The binder covered a surface of N-acetylmuramoyl-L-alanine amidase made mostly of loops: the end of a helix, the segment following it, a proline-rich hydrophobic stretch at the end of the chain, and a short neighbouring loop. All structures and binding effects described here were computational predictions, not measurements.

Target sequence: MNKPTYIIIHCSATREDKDFTEKQIDDSHVTRGFGKWGYHYYIRKDGRVIPMRAENEVGAHDNFIVPGTNTSYNRCSIGICYEGGLDKNGKAKDTRTDAQKKAMRELVQDICHRHDIIDILGHRDTSPDKNGNGIVEKCEWMKECPCFDVKSEFTSFLPPVIVRP

Starting minibinder, 89 residues: QKITKKEKKRIAKLIDELEKILIKGKEKLMKIEKKMPKAYYSSRMILIQALRLLAMLKPVSKKSLKEVLESVKQFYEYNKKGLKFIFSQ

This is the structural model for those sequences.
Amino acid sequence: MNKPTYIIIHCSATREDKDFTEKQIDDSHVTRGFGKWGYHYYIRKDGRVIPMRAENEVGAHDNFIVPGTNTSYNRCSIGICYEGGLDKNGKAKDTRTDAQKKAMRELVQDICHRHDIIDILGHRDTSPDKNGNGIVEKCEWMKECPCFDVKSEFTSFLPPVIVRP
Amino acid sequence: QKITKKEKKRIAKLIDELEKILIKGKEKLMKIEKKMPKAYYSSRMILIQALRLLAMLKPVSKKSLKEVLESVKQFYEYNKKGLKFIFSQ
Repeated sequence: MNKPTYIIIHCSATREDKDFTEKQIDDSHVTRGFGKWGYHYYIRKDGRVIPMRAENEVGAHDNFIVPGTNTSYNRCSIGICYEGGLDKNGKAKDTRTDAQKKAMRELVQDICHRHDIIDILGHRDTSPDKNGNGIVEKCEWMKECPCFDVKSEFTSFLPPVIVRP
Repeated sequence: QKITKKEKKRIAKLIDELEKILIKGKEKLMKIEKKMPKAYYSSRMILIQALRLLAMLKPVSKKSLKEVLESVKQFYEYNKKGLKFIFSQ
């Protein structure tokens, strides 16, 4: 049973000039009996929000461990994936359309209303290097996903924590 | 500058205990969700802030036990009325 306390944002890592439908995702990642895309929601370029997994279902989108625990993000998060993340040349880019940005904001707000969300992160923000008190991840393929700064965009959706040094 | 392995274990245990207390707080809040929706919402925000604080204190903390306890104390004092309301339910 998934108990969402995080929202993790992903991209499909597909080119902005191509379509990558929810059926293609599912077919590609049933990856023949090992599962479907592990996201709870998929946001098409036109802004449609496609439910992929029930929110109480454990995800398969982020195997990294929540810092200071033995729990993966898959067991305590809602995974949201947007269609895109690469420019026409396959280079990392925030390719979100205006419709996707609007849909993403509304979906995140709705989830925060319904679940006790304590952080909103991009896939790249869950890297062990960050959790190991290390330097910003630039060298790994996961360092790009979801190709925009999730924390900067969404931290204001959460109640601020005031901690004096 | 470096905290000991023993101190890290004490910090982890403290945070775990505090999380269990906050879970009980959530259970108490469920009792008032419908009858006191404004109080429910404001109390829920306090619990979320507490959980966010604990998450910030967990990972690869270089903070001493004393510094962790001070952060927890400051949070408690700042939110004292709200926390007392929650746990009186």

The binder's second helix supplied most of the initial contacts, lying along target residues Cys112 to Ile118 and Leu158 to Val161. Each round made replacements in the template, meaning the best design up to that point.

The E77K variant was assessed against the starting template in round 1, and its predicted binding was about the same. Neither glutamate nor lysine at this third-helix position kept contact with the target, which probably explained the tolerance for a reversed charge. The template was retained.

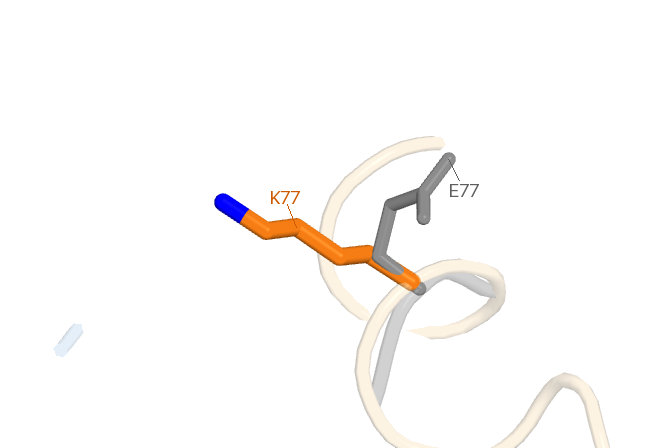
E77K, with the old side chain in gray and the new in orange; target residues, blue in close-ups, were too distant to draw. In every panel, a dashed line is a polar contact in that particular model; the text counts only contacts that most of the models share.

According to the prediction, the R52Y variant of round 2 bound far worse than the template. Binder Arg52 had hydrogen-bonded to the backbone of target Ile118 and Pro159 while resting against Ile118, Leu158 and Val161. With tyrosine, the binder could not be placed reliably. A rigid ring presumably could not bridge the two target segments as arginine's long, hydrogen-bond-donating side chain had.

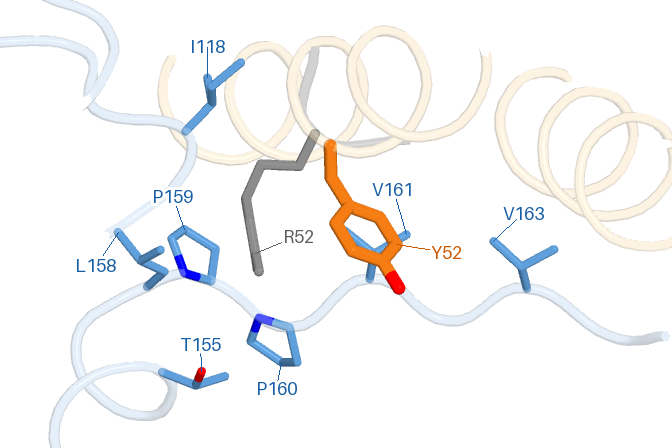
R52Y laid onto the template's pose, near target Ile118, Leu158, Pro159 and Val161.

In round 3, the binder with M30K, L54I and M56H was predicted to outbind the template. Binder Met56 had touched only target Val161, whereas His56 also reached Val163; positions 30 and 54 stayed off the interface. Elsewhere, binder Arg52 gained a salt bridge to target Asp119 and packing on Pro159, binder Gln49 met target Ile162, and binder Leu53 left target Val161. The histidine ring's wider coverage may have helped, but no replacement was tested alone. All three were carried forward.

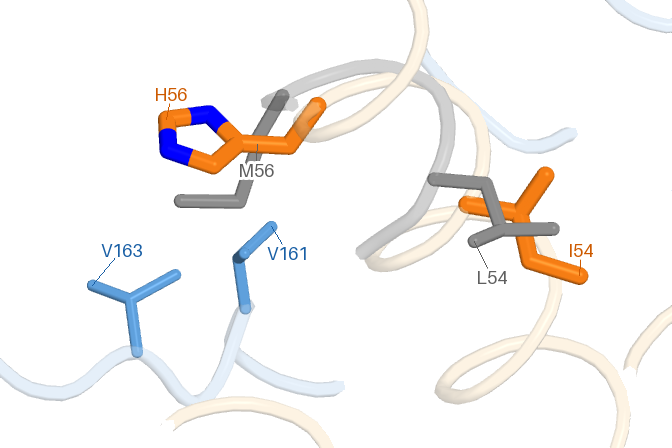
M56H and L54I, with target Val161 and Val163.

Round 4 set L22Y against the new template, and the variant bound tighter in the model. Leu22, on the binder's first helix, had made no lasting target contact. Tyr22 lay against target Asp116 and hydrogen-bonded to it, suggesting that added reach and a hydroxyl suited this carboxylate. Binder Met45 also picked up target Pro159, and binder Lys58 met target Gly68. Tyr22 joined the template.

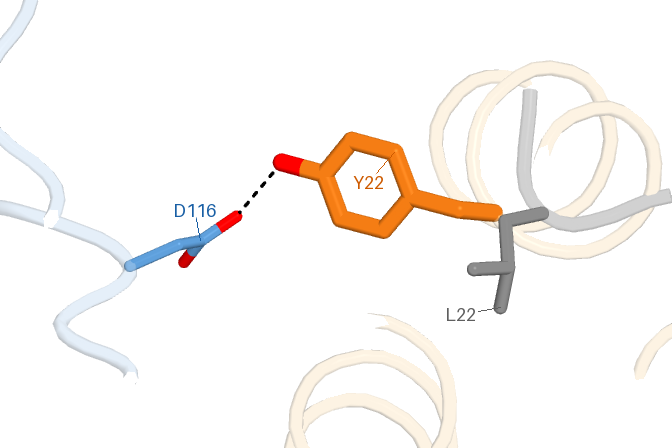
L22Y, with target Asp116.

Together, R44E, R52G and N79S sharply lowered predicted affinity in round 5, leaving no dependable binding mode. Binder Arg44 had hydrogen-bonded to the backbone of target Cys112, His113 and His115 and formed a salt bridge with Asp116. Glutamate would likely be repelled there, while glycine removed the other arginine's bridging side chain. Binder Asn79 had lain outside the interface.

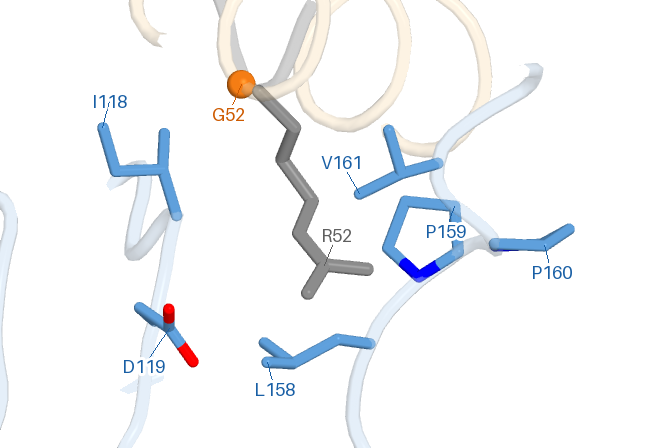
R52G on the template's pose, near target Ile118, Asp119 and Leu158 to Val161.

Set against the template, the L53K and F75I variant of round 6 was a far weaker binder by prediction, with no trustworthy placement. Binder Leu53 had only grazed target Ile162, while binder Phe75 had packed against it. A new charge and a lost ring may have spoiled this hydrophobic patch or the packing between the binder's own helices.

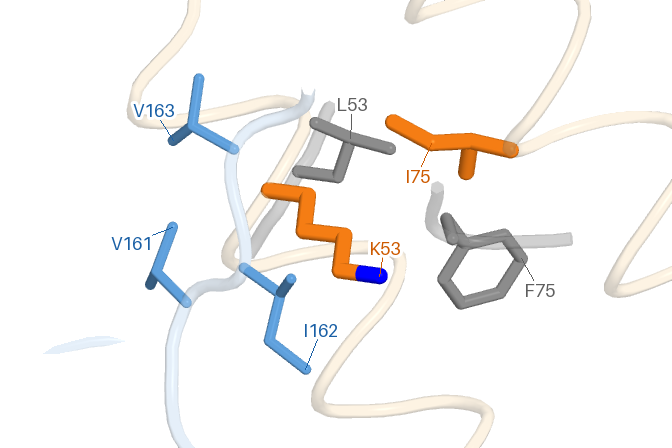
L53K and F75I, with target Val161, Ile162 and Val163.

Q49S was compared with the template in round 7, and its computed binding was roughly equivalent. Like glutamine, binder Ser49 touched target Pro159 and hydrogen-bonded to the backbone of Pro160, so a small polar residue apparently sufficed. Its contact with target Ile162 lapsed, as did the salt bridge from binder Arg52 to target Asp119. The template kept Gln49.

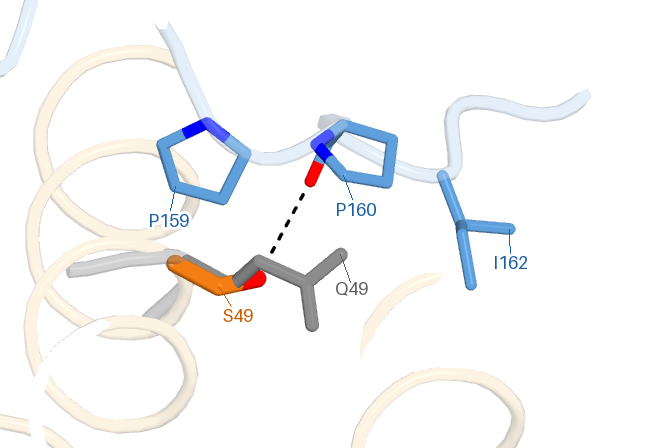
Q49S, with target Pro159, Pro160 and Ile162.

The prediction for round 8 had A55R binding much as the template did. Binder Ala55 had just brushed target Tyr6 and Ile118. Arginine settled against Ile118 but formed no salt bridge, and binder Gln49 lost target Ile162. There seemed to be room for a long side chain but little reward, and it was not adopted.

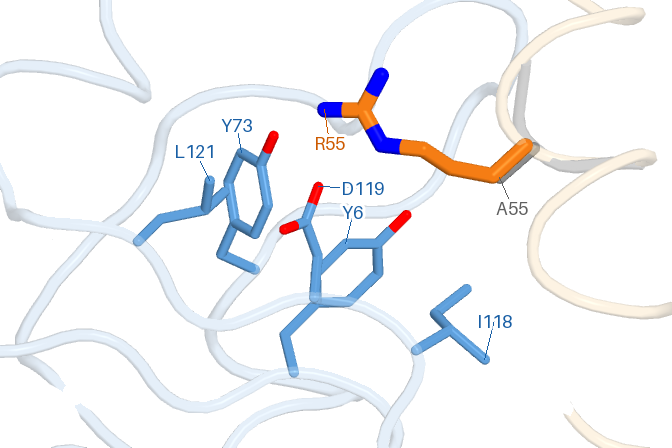
A55R, near target Tyr6, Ile118 and Asp119.

The binder with K26Y and Y78H underperformed the template in the round 9 prediction. Binder Lys26 had formed a salt bridge with target Asp116, which Tyr26 merely rested on, and binder His78 lost the tyrosine's contact with target Ile162. Binder Tyr22 also lost its hydrogen bond, and binder Leu51 and Ser71 parted from target Ile118 and Val163, respectively. Either replacement could have been responsible.

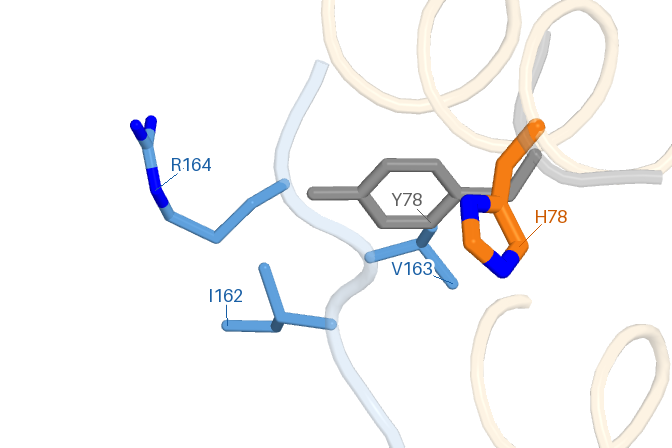
Y78H, with target Ile162, Val163 and Arg164.

Round 10 weighed M45E, I48A and R52A against the template: modelled binding was far weaker, and no convincing complex emerged. Binder Met45 and Ile48 had both covered target Pro159, with the isoleucine also against target Asp116. Losing Arg52 might have been enough, but the variant also shrank one nonpolar contact and put a charge at another.

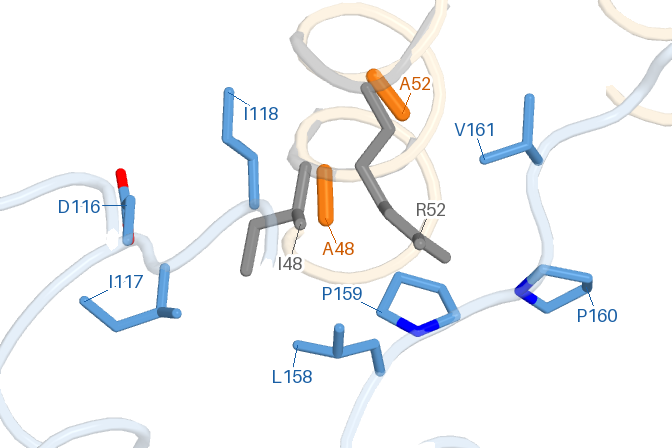
R52A and I48A on the template's pose, with target Asp116 to Ile118 and Leu158 to Val161.

In round 11, S43A, I46L and S71T left predicted affinity essentially unchanged. Binder positions 43 and 46 made no steady target contact, and Thr71 exchanged serine's packing on target Val163 for a glancing touch on Val161. Binder Ile48 gained target Ile118, while binder Met45 left target Pro159 and binder Gln49 and Tyr78 left target Ile162. These contacts appeared adjustable, and the template stood.

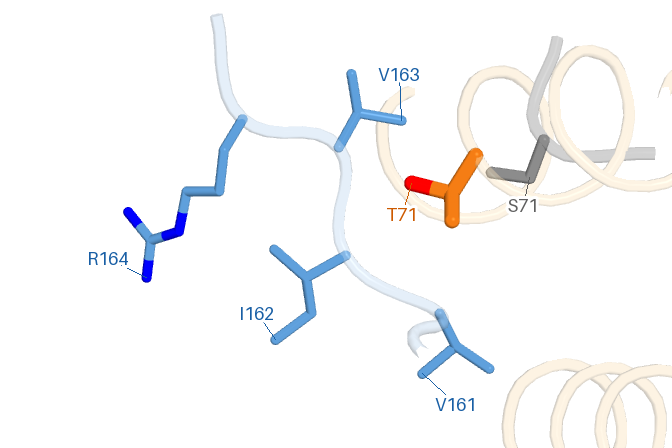
S71T, with target Val161 to Arg164.

Beside the template, the R44V variant of round 12 was expected to be a far weaker binder, and its position on the target was uncertain. Short, nonpolar valine could supply neither the arginine's backbone hydrogen bonds nor its salt bridge to target Asp116. This single replacement showed that losing binder Arg44 was costly even with Arg52 present.

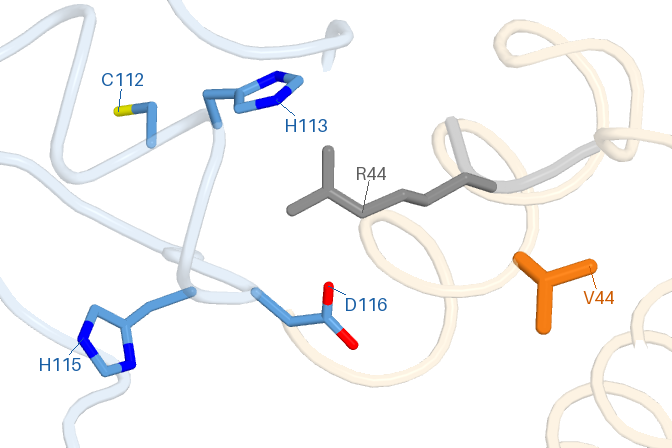
R44V on the template's pose, with target Cys112, His113, His115 and Asp116.

Round 13 evaluated K35N with R44H, and predicted binding was judged far worse than the template's, without a reliable complex. Binder Lys35 had not engaged the target, which pointed to position 44. Histidine can donate hydrogen bonds, but it is shorter than arginine and mostly neutral, and probably could not serve both the target's helix end and Asp116.

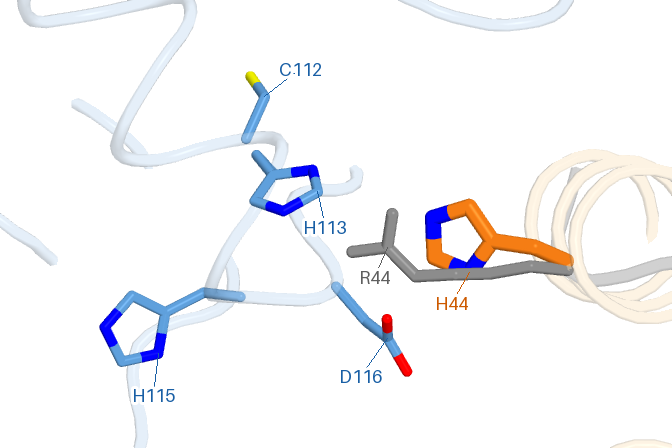
R44H on the template's pose, with target Cys112, His113, His115 and Asp116.

According to the calculation, R44P bound far worse than the template in round 14 and found no clear placement. Proline offered no donor for the target backbone and no charge for target Asp116. It may also have distorted the binder's second helix, although the lost arginine contacts were the simpler explanation.

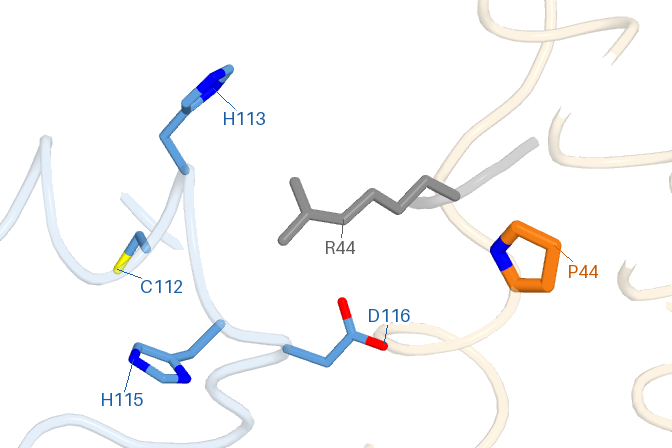
R44P on the template's pose, with target Cys112, His113, His115 and Asp116.

In round 15, the binder with R44E, A55E and Q74E was predicted to fall far short of the template, with its binding mode unresolved. Binder Ala55 had only skimmed target Tyr6 and Ile118, and binder Gln74 target Ile162. Putting an acid in place of the arginine facing target Asp116 was the likeliest cause, though the other glutamates could have contributed.

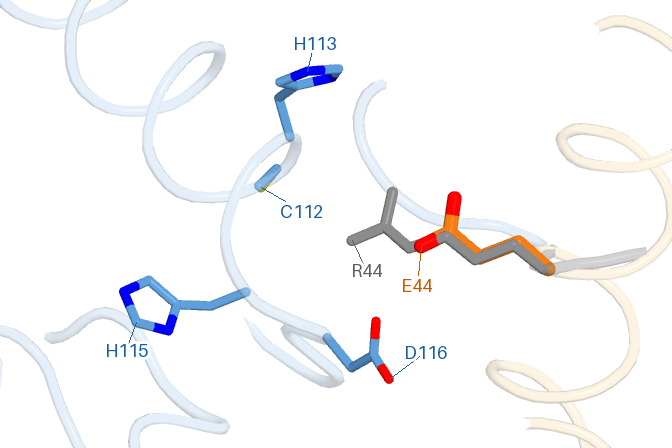
R44E on the template's pose, with target Cys112, His113, His115 and Asp116.

Round 16 compared the Q49F and L51W variant with the template, and in the model they bound about equally. Binder Phe49 gave up a backbone hydrogen bond but spread over target Pro159, Pro160 and Val161. Binder Trp51 kept leucine's contact with target Ile118 and added Thr5 and Asp116. Binder Met45 and Ile48 gained packing while Ser71 and Tyr78 lost theirs, so the changes may have cancelled. Neither replacement was kept.

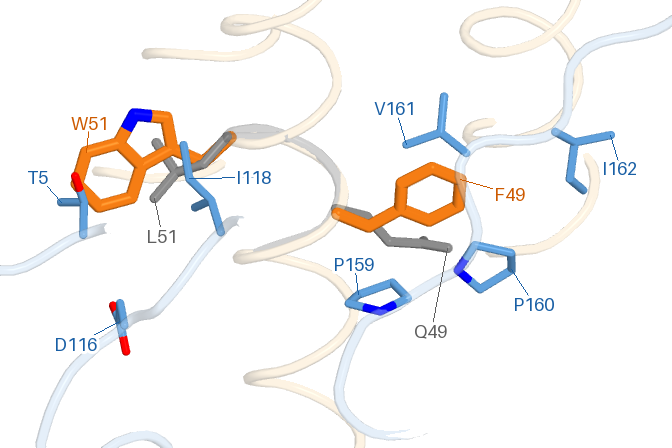
Q49F and L51W, with target Thr5, Asp116, Ile118 and Pro159 to Ile162.

E70K and E77K together raised predicted affinity in round 17. Binder Glu70 had lain against target Arg164, yet neither lysine made a steady target contact. Binder Gln49, Arg52 and His56 also lost their links to target Ile162, Asp119 and Val163, respectively, so the contacts did not explain the gain. E77K alone had been neutral in the starting design, suggesting a role for E70K or for the pairing. Both entered the template.

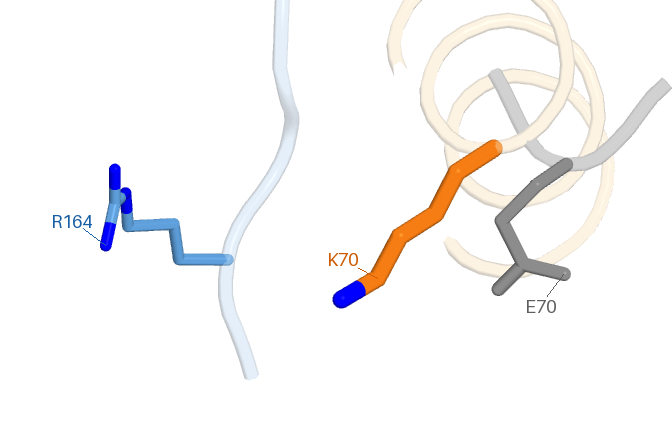
E70K, with target Arg164.

Set against that template, the P59F and S71H variant of round 18 was a weaker binder by prediction. Binder Phe59 touched target Pro67 as proline had, while binder His71 kept serine's contact with target Ile162 but lost Val161. Histidine may have been too bulky, or the binder's loop may have depended on proline's rigidity. Neither was carried forward.

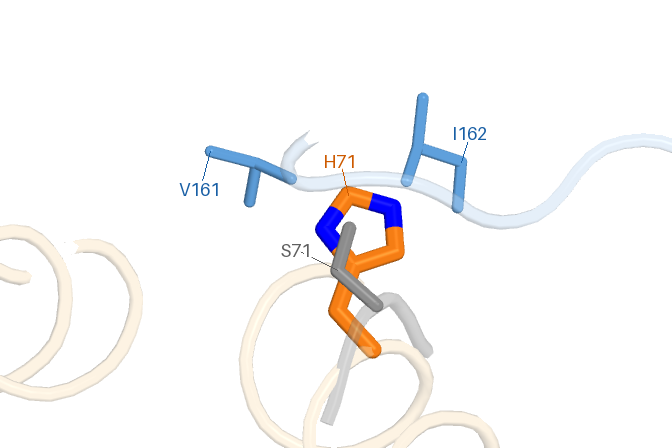
S71H, with target Val161 and Ile162.

The best design was the round 17 template, which carried L22Y, M30K, L54I, M56H, E70K and E77K and was predicted to bind far better than the start.

Final sequence: QKITKKEKKRIAKLIDELEKIYIKGKEKLKKIEKKMPKAYYSSRMILIQALRLIAHLKPVSKKSLKEVLKSVKQFYKYNKKGLKFIFSQ

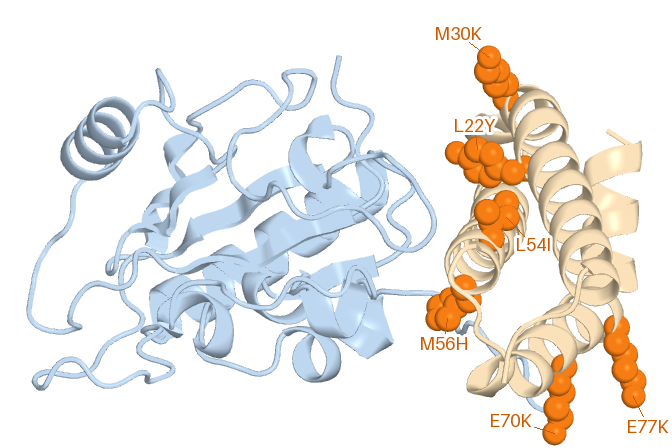
The final complex, with the target pale blue, the binder pale orange and side chains differing from the start as orange spheres.

Above all, the predictions favored two arginines on the binder's second helix: Arg44 for the backbone at the target's helix end and for Asp116, and Arg52 to bridge the backbones of target Ile118 and Pro159. Every variant lacking either fared far worse. Target Asp116 was best served by a further hydrogen-bond donor, binder Tyr22, and probably by the positive charge of binder Lys26.

Around these anchors, the favored designs placed nonpolar binder residues 45, 48 and 51 against target Pro159 and Ile118, and binder His56, a small residue at 71 and Tyr78 along the target's tail. Lysines at binder positions 70 and 77 were favored as a pair, while positions 49, 51 and 55 accepted larger side chains without predicted gain. On the less certain evidence of combined replacements, the predictions argued against L53K with F75I, K26Y with Y78H, and P59F with S71H.